# Shaping a minibinder against a TfoX/Sxy family protein

Target, a TfoX/Sxy family protein from Pseudomonadota: MANSLAGEVAYTLRGLGDVEVRRFFAGSSLRLGGVQFAFVMKGVLYLRVNDLTRGKFEDAGCKPFSYAGGDRKMTVASYYEAPADVMEDPSMLRRWVRDAHRAAIQAKSAGRRGWQRRAKRT

Starting binder, 64 residues: MLSPEEIRREVERAMREAVARGEIPRSELDSFDFEKLSPESEAYYRLMHYFIEQGVPVSDIFRQ

Folding the sequences together gives this model.
Amino acid sequence: MANSLAGEVAYTLRGLGDVEVRRFFAGSSLRLGGVQFAFVMKGVLYLRVNDLTRGKFEDAGCKPFSYAGGDRKMTVASYYEAPADVMEDPSMLRRWVRDAHRAAIQAKSAGRRGWQRRAKRT
Amino acid sequence: MLSPEEIRREVERAMREAVARGEIPRSELDSFDFEKLSPESEAYYRLMHYFIEQGVPVSDIFRQ
């Protein structure tokens, strides 16, 4: 039986609620309450960040997700590698996932509502 | 679901909106080559579109 990193992570996180794993592109996404908070690509777990949490990932030496195909490259500053010590400690992983889920909820609400789009000032 | 052309158009629209909001400079839009679709560029656009749909602001997606 082939175990995926996404499946193992979802199992560790089962106490947080119904963690759904969906395949996409060349990896797997992890969702909680229908909101993606993480994805796995090429054997690495990436967690959603925001401006409040990004620093702790950088302090841990983690890098943002990047993709290179042909002569094109992108870097996505909203998702960072989970630190190795976080991956090894289920209590830390659950805590960091809660932060990632909160960041994802906040970002999804802002993008969907368009408050900033309509108002010249908030 | 969306065709490669539709995905490319959606990415362009998101970039134009970000320029209008002052979140990215117009030079990011002008330097983006929308002209050719190849297997590599289609994958790139699809992944970019995926992140935008998940609420990643265009300003967090850096081209190099």
């Amino acid at each position: 039986m082939a175990n995926s990193l996404a499946g193992e992570v979802a199992y560790t996180l089962r106490g947080l609620g119904d963690v759904e794993v969906r395949r996409f592109f060349a990896g797997s996404s992890l969702r909680l309450g229908g909101v993606q908070f993480a994805f796995v690509m090429k054997g690495v777990l990436y967690l959603r960040v925001n401006d409040l949490t990004r620093g702790k990932f950088e302090d841990a030496g983690c890098k943002p997700f990047s993709y290179a195909g042909g002569d094109r490259k992108m870097t996505v500053a909203s998702y960072y590698e989970a630190p190795a010590d976080v991956m090894e400690d289920p209590s830390m992983l659950r805590r960091w996932v809660r932060d990632a889920h909160r960041a994802a909820i906040q970002a999804k609400s802002a993008g969907r509502r368009g408050w900033q789009r309509r108002a010249k000032r908030t | 679901m969306l065709s490669p052309e539709e995905i490319r158009r959606e990415v362009e629209r998101a970039m134009r909106e970000a320029v209008a909001r002052g979140e990215i400079p117009r030079s990011e839009l002008d330097s983006f080559d929308f002209e050719k679709l190849s297997p590599e560029s289609e994958a790139y656009y699809r992944l970019m579109h995926y992140f935008i749909e998940q609420g990643v602001p265009v300003s967090d997606i850096f081209r190099q």

The site lies mostly on the target's strands and loops. The binder's third helix rests on a hydrophobic patch formed by target Phe24, Phe25, Phe39, Phe65, Tyr67, Met74, Val76 and Tyr79, while its tail runs along target residues 73 to 78. Arg48, Arg54 and Arg72 of the target put positive charge around the edges.

Every structure and binding effect here is computed, and none is measured. Each trial mutates the reference, meaning the best design so far, and is compared with it.

## Helix 3 and its neighboring loops

Q: Would you keep or drop a variant with phenylalanine 51 to lysine and phenylalanine 62 to valine?

A: Drop it; predicted binding suffers badly. In the reference, binder Phe51 nestles among target Phe39, Phe65, Val76 and Tyr79, while Phe62 in the tail touches Ala77 and forms a backbone hydrogen bond with Thr75. The variant has no reliable docked position. Burying a charged lysine among those hydrophobic groups is probably costly, though this trial cannot separate the two mutations.

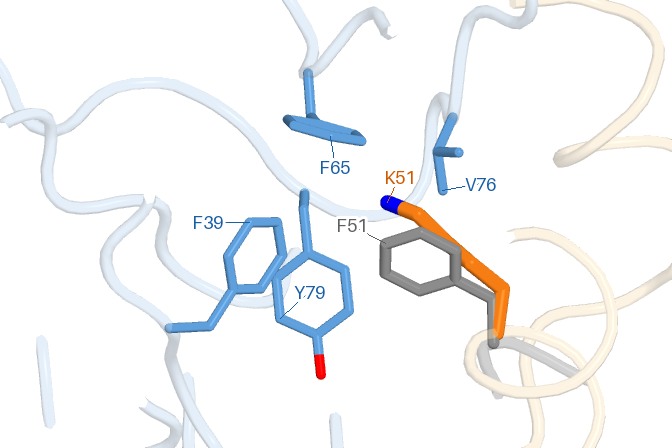
Phenylalanine 51 to lysine, overlaid on the reference pose by target Phe39, Phe65, Val76 and Tyr79, with the old side chain gray, the new one orange and target residues blue. Throughout, dashed lines are the polar contacts of just the one model drawn; a bond that most other predictions lack is treated as absent in the text.

Q: What is your best estimate for glutamine 54 to glutamate: does it strengthen, weaken or preserve binding?

A: Weakens, by this estimate. Binder Gln54 lies against target Gln36, and with glutamate the placement of the binder becomes uncertain. The mutation keeps the side chain's length but adds a charge, which may find no good partner at that reach.

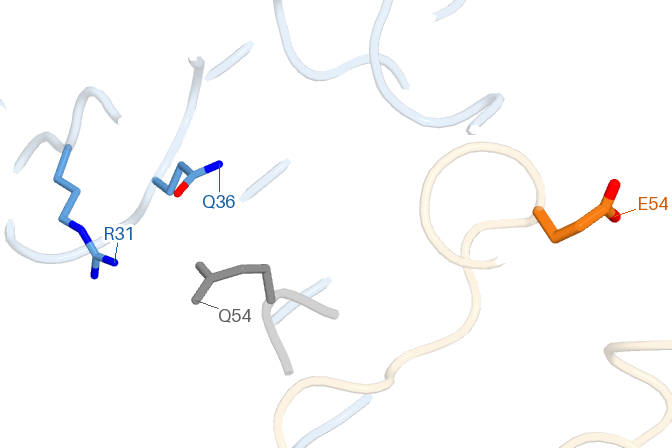
Glutamine 54 to glutamate, overlaid on the reference pose near target Arg31 and Gln36.

Q: Should aspartate 33 to asparagine with methionine 48 to phenylalanine be avoided?

A: Yes, predicted binding drops. Binder Asp33 only grazes target Arg72, and binder Met48 only grazes Met74, yet the variant cannot be placed with confidence. Losing a negative charge near the arginine could matter, as could the rigid new ring, but such light contacts leave the cause open.

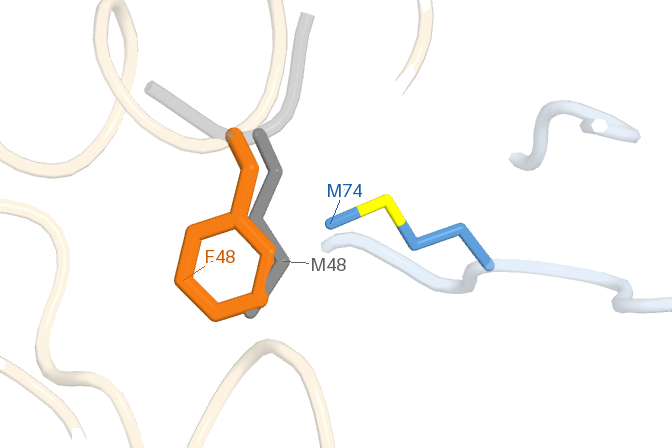
Methionine 48 to phenylalanine beside target Met74.

Q: Is glycine 55 to alanine one to keep or drop?

A: Drop it; computed binding falls sharply. Binder Gly55 sits just past helix 3, where its backbone forms a hydrogen bond with target Arg48. The alanine variant yields no dependable complex. Glycine fits tight spaces and allows unusual backbone angles, so even one methyl group may crowd the target or strain this turn.

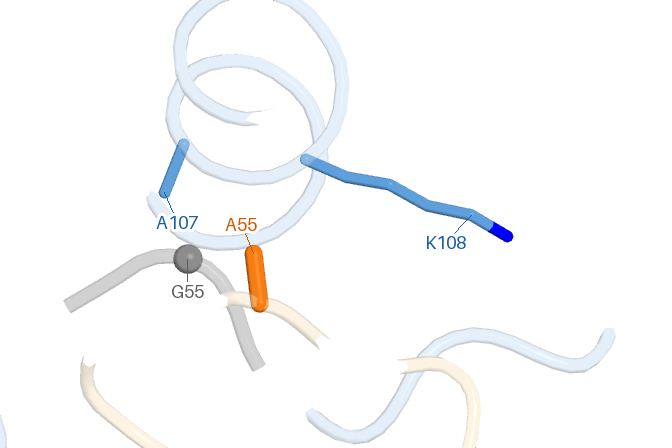
Glycine 55 to alanine near target Ala107 and Lys108.

## The contact face of helix 3

Q: By your best estimate, does serine 41 to methionine with tyrosine 50 to tryptophan strengthen, weaken or preserve binding?

A: Strengthens, by this estimate, and the variant becomes the reference. Binder Met41 leans on target Arg72, as the serine does. Trp50 gives up the tyrosine's hydrogen bond to target Gln36 but still touches it and Phe24, and also reaches Phe39.

Elsewhere, binder Ser31 gains hydrogen bonds to Arg72, and Phe51 now meets Met74. Binder Glu40 loses touch with Gly69, and Phe62 and Gln64 lose their backbone hydrogen bonds to Thr75 and Lys73. Broader hydrophobic coverage may outweigh these losses, but the credit belongs to the pair.

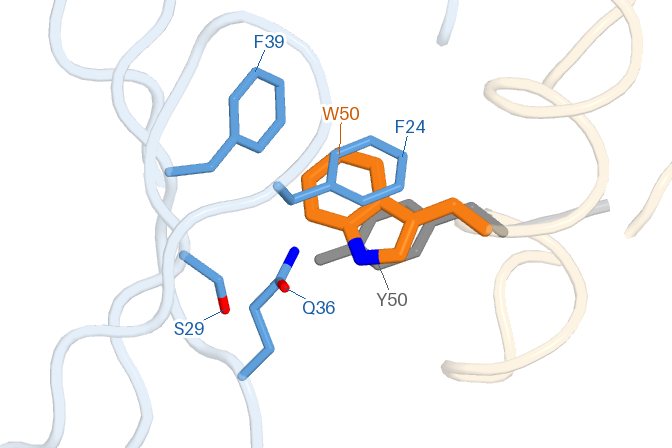
Tyrosine 50 to tryptophan among target Phe24, Ser29, Gln36 and Phe39.

Q: Should we avoid glutamate 40 to histidine together with phenylalanine 51 to leucine?

A: Yes, modelled binding drops steeply. Binder Glu40 rests on target Gly70, and Phe51 fills the pocket of Phe39, Phe65, Met74, Val76 and Tyr79. With both replaced, no convincing pose emerges. Leucine is hydrophobic but smaller and may underfill the pocket, while the histidine's share is unknown.

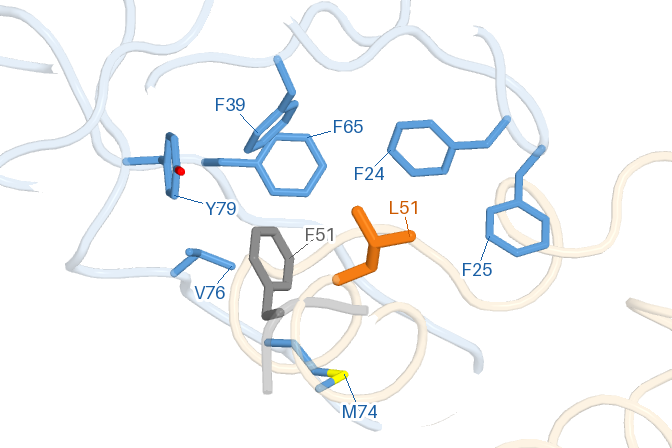
Phenylalanine 51 to leucine among target residues including Phe39, Phe65, Met74, Val76 and Tyr79.

## The tail and the periphery

Q: Would you keep or drop valine 58 to leucine?

A: Keep it; predicted binding improves, and this is the new reference. Neither side chain at this tail position holds a lasting contact with the target. Binder Gln54 even loses contact with target Tyr79, as does Ile61 with Met74. The contacts don't explain the gain, though leucine might help settle the tail against the binder itself.

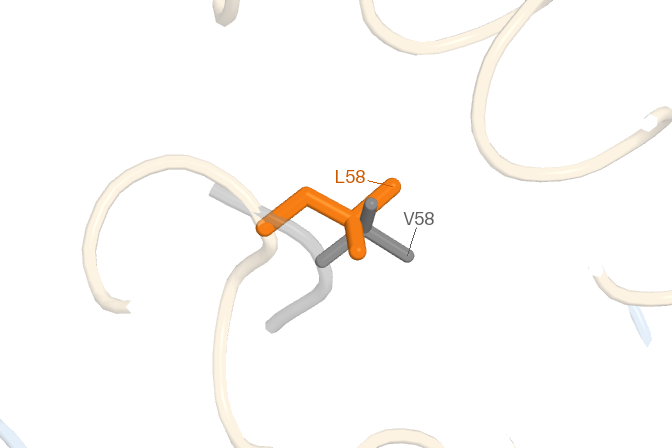
Valine 58 to leucine, with no target residue near enough to draw.

Q: How would you estimate aspartate 60 to leucine: stronger, weaker or unchanged binding?

A: Weaker, by this estimate. Like the aspartate, binder Leu60 touches target Ala77 and shares a backbone hydrogen bond with it, but the hydrogen bond to Ser78 is gone. Binder Gln54 regains Tyr79. Leucine probably suits this polar spot poorly, and it removes a charge that pairs with target Arg54 in the starting design.

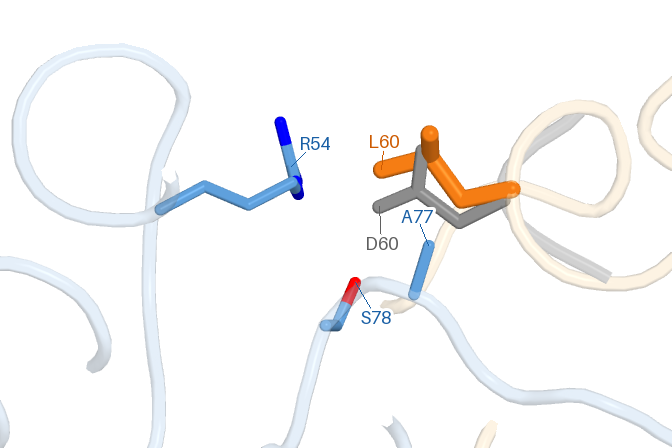
Aspartate 60 to leucine by target Arg54, Ala77 and Ser78.

Q: Should methionine 41 to arginine with tyrosine 44 to glutamate be avoided?

A: Yes, a large drop in binding is predicted. Binder Arg41 loses the methionine's hold on target Arg72. Tyr44 spans target Tyr67, Arg72 and Met74, whereas Glu44 touches just Tyr67 and Gly69.

The binder shifts, pulling its Ser31 and Phe32 off Arg72. It gains a salt bridge from Glu28 to Arg72, a hydrogen bond from Trp50 to Gln36 and contact between Gln54 and Tyr79, but these evidently don't compensate. Both the lost ring and repulsion between arginines could contribute.

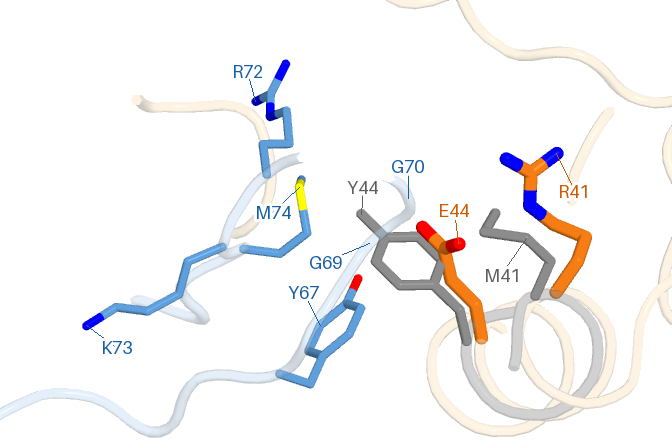
Tyrosine 44 to glutamate and methionine 41 to arginine, near target Tyr67, Gly69, Arg72 and Met74.

Q: Keep or drop glutamate 17 to aspartate with arginine 46 to glutamine?

A: Either way; predicted binding hardly shifts, so the reference stays. Binder position 17, in helix 1, makes no stable target contact with either residue. Arg46 in helix 3 lies on target Phe25, which Gln46 only brushes, suggesting that this contact contributes little.

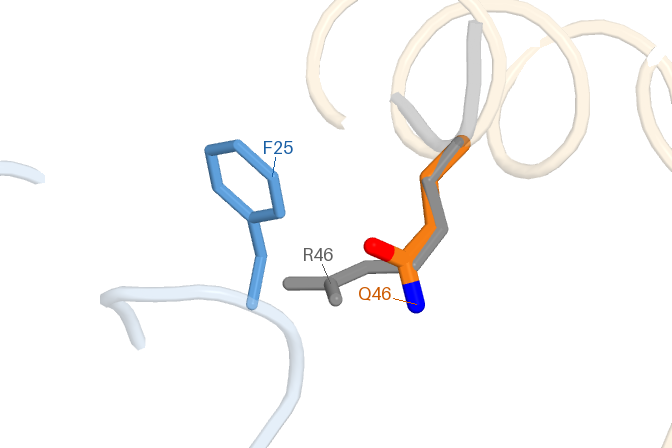
Arginine 46 to glutamine beside target Phe25.

Q: Would you estimate that valine 56 to glycine strengthens, weakens or preserves binding?

A: Weakens it greatly, by this estimate. Binder Val56 sits against target Ser78 near the start of the tail, and without its side chain the binder has no trustworthy pose. A second glycine next to Gly55 probably loosens the turn as well as removing that contact.

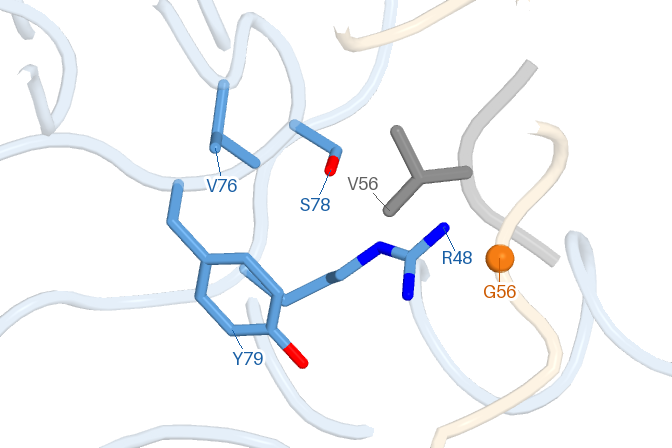
Valine 56 to glycine near target Arg48, Val76, Ser78 and Tyr79.

Q: Should aspartate 60 to serine be avoided?

A: Yes, computed binding drops. Binder Ser60 retains the hydrogen bonds to target Ala77 and Ser78 and adds bonds to their backbone, though it packs less against Ala77. Binder Gln54 again picks up Tyr79. Since serine and leucine both fall short, hydrogen bonding alone seems insufficient, and the likely missing ingredient is negative charge near target Arg54.

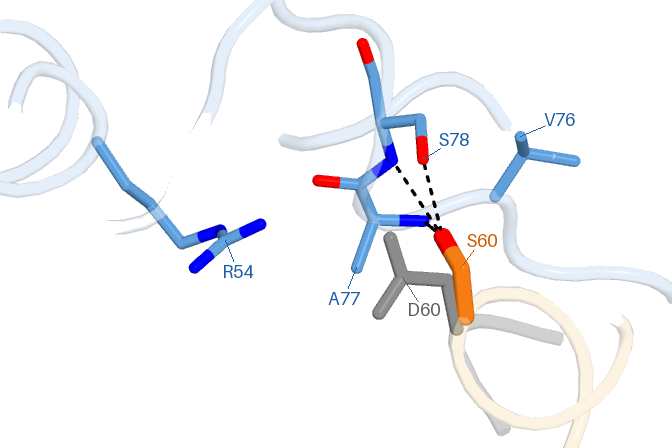
Aspartate 60 to serine by target Arg54, Val76, Ala77 and Ser78.

Q: Would you keep or drop glutamate 40 to methionine?

A: Either way; modelled binding stays about level, and the reference is unchanged. Both side chains rest on target Gly70 from the start of helix 3. This edge position apparently doesn't need its charge, which hints that the leucine mattered in the earlier pairing with His40, although histidine itself is untested alone.

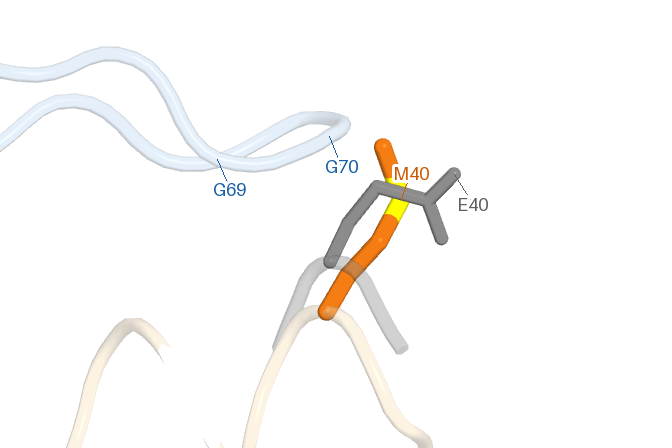
Glutamate 40 to methionine next to target Gly69 and Gly70.

## The second half of helix 3

Q: What is your estimate for isoleucine 52 to valine: is binding strengthened, weakened or preserved?

A: Weakened, by this estimate. Binder Ile52 presses against target Trp115, while valine, one carbon shorter, scarcely reaches it. The lost hydrophobic contact is a plausible cause.

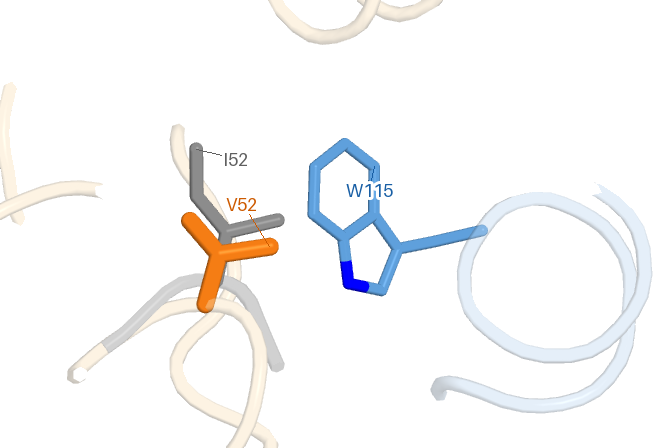
Isoleucine 52 to valine beside target Trp115.

Q: Should phenylalanine 51 to leucine, on its own, be avoided?

A: Yes, predicted binding drops. Binder Leu51 keeps contact with target Val76 but lets go of Phe39, Phe65, Met74 and Tyr79. This isolates a cost for the leucine and suggests that the pocket needs the breadth of an aromatic ring.

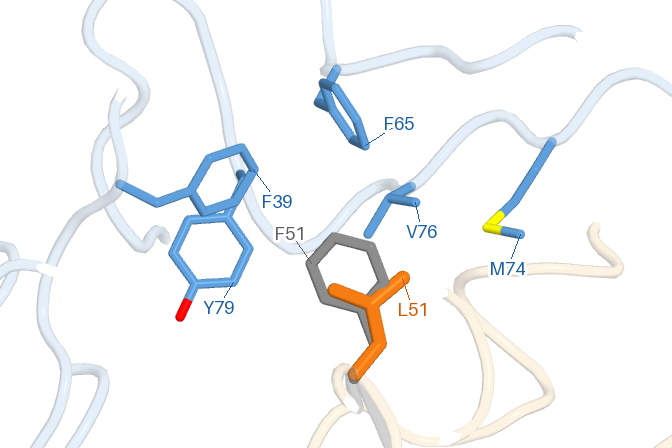
Phenylalanine 51 to leucine in the pocket of target Phe39, Phe65, Met74, Val76 and Tyr79.

Q: Is glutamine 54 to aspartate one to keep or drop?

A: Keep it; computed binding improves, making this the reference. Binder Gln54 only skims target Gln36 and Arg48, whereas Asp54 forms a salt bridge with Arg48 and a hydrogen bond with Tyr79. Glutamate offers the same charge yet fares worse in the starting design. The shorter side chain probably positions that charge better, though the intervening mutations may also matter.

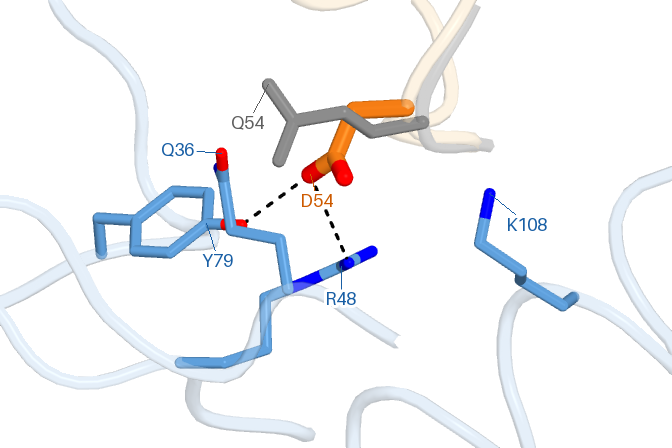
Glutamine 54 to aspartate among target Gln36, Arg48, Tyr79 and Lys108.

Q: On your best estimate, does leucine 47 to histidine strengthen, weaken or preserve binding?

A: Weakens it severely, by this estimate. Binder Leu47 tucks against target Phe65, Tyr67 and Met74, and the histidine variant finds no credible binding position. Its polar ring would probably be buried here without good hydrogen-bonding partners.

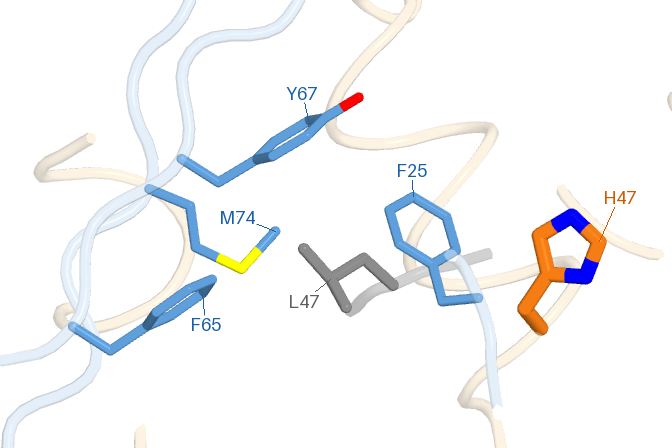
Leucine 47 to histidine, overlaid on the reference pose by target Phe25, Phe65, Tyr67 and Met74.

## The whole interface

The best design carries serine 41 to methionine, tyrosine 50 to tryptophan, glutamine 54 to aspartate and valine 58 to leucine. It is predicted to bind far better than the starting design, with a confidently modelled interface.

Final binder: MLSPEEIRREVERAMREAVARGEIPRSELDSFDFEKLSPEMEAYYRLMHWFIEDGVPLSDIFRQ

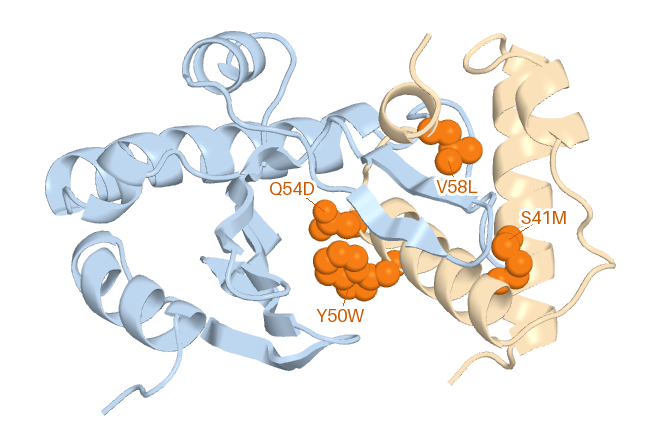
The final complex, with the target pale blue, the binder pale orange and the mutated side chains as orange spheres.

The predictions favor a hydrophobic face on binder helix 3, with an aromatic ring at 51 filling the target's pocket and leucine at 47 beside it. They favor Tyr44 across target Tyr67, Arg72 and Met74, and, as a pair, Met41 on Arg72 with Trp50 reaching Phe39. Isoleucine is preferred over valine at 52.

At the rim, they favor aspartates at binder positions 54 and 60, facing target Arg48 and Arg54 respectively. The turn between them does best with Gly55 and Val56, and Leu58 helps for reasons the contacts don't reveal. Binder positions 17, 40 and 46 look more tolerant. The changes to avoid, on these predictions, are polar or charged groups on the hydrophobic patch, a smaller side chain at 51, added bulk at 55, a missing side chain at 56 and loss of the charge at 60.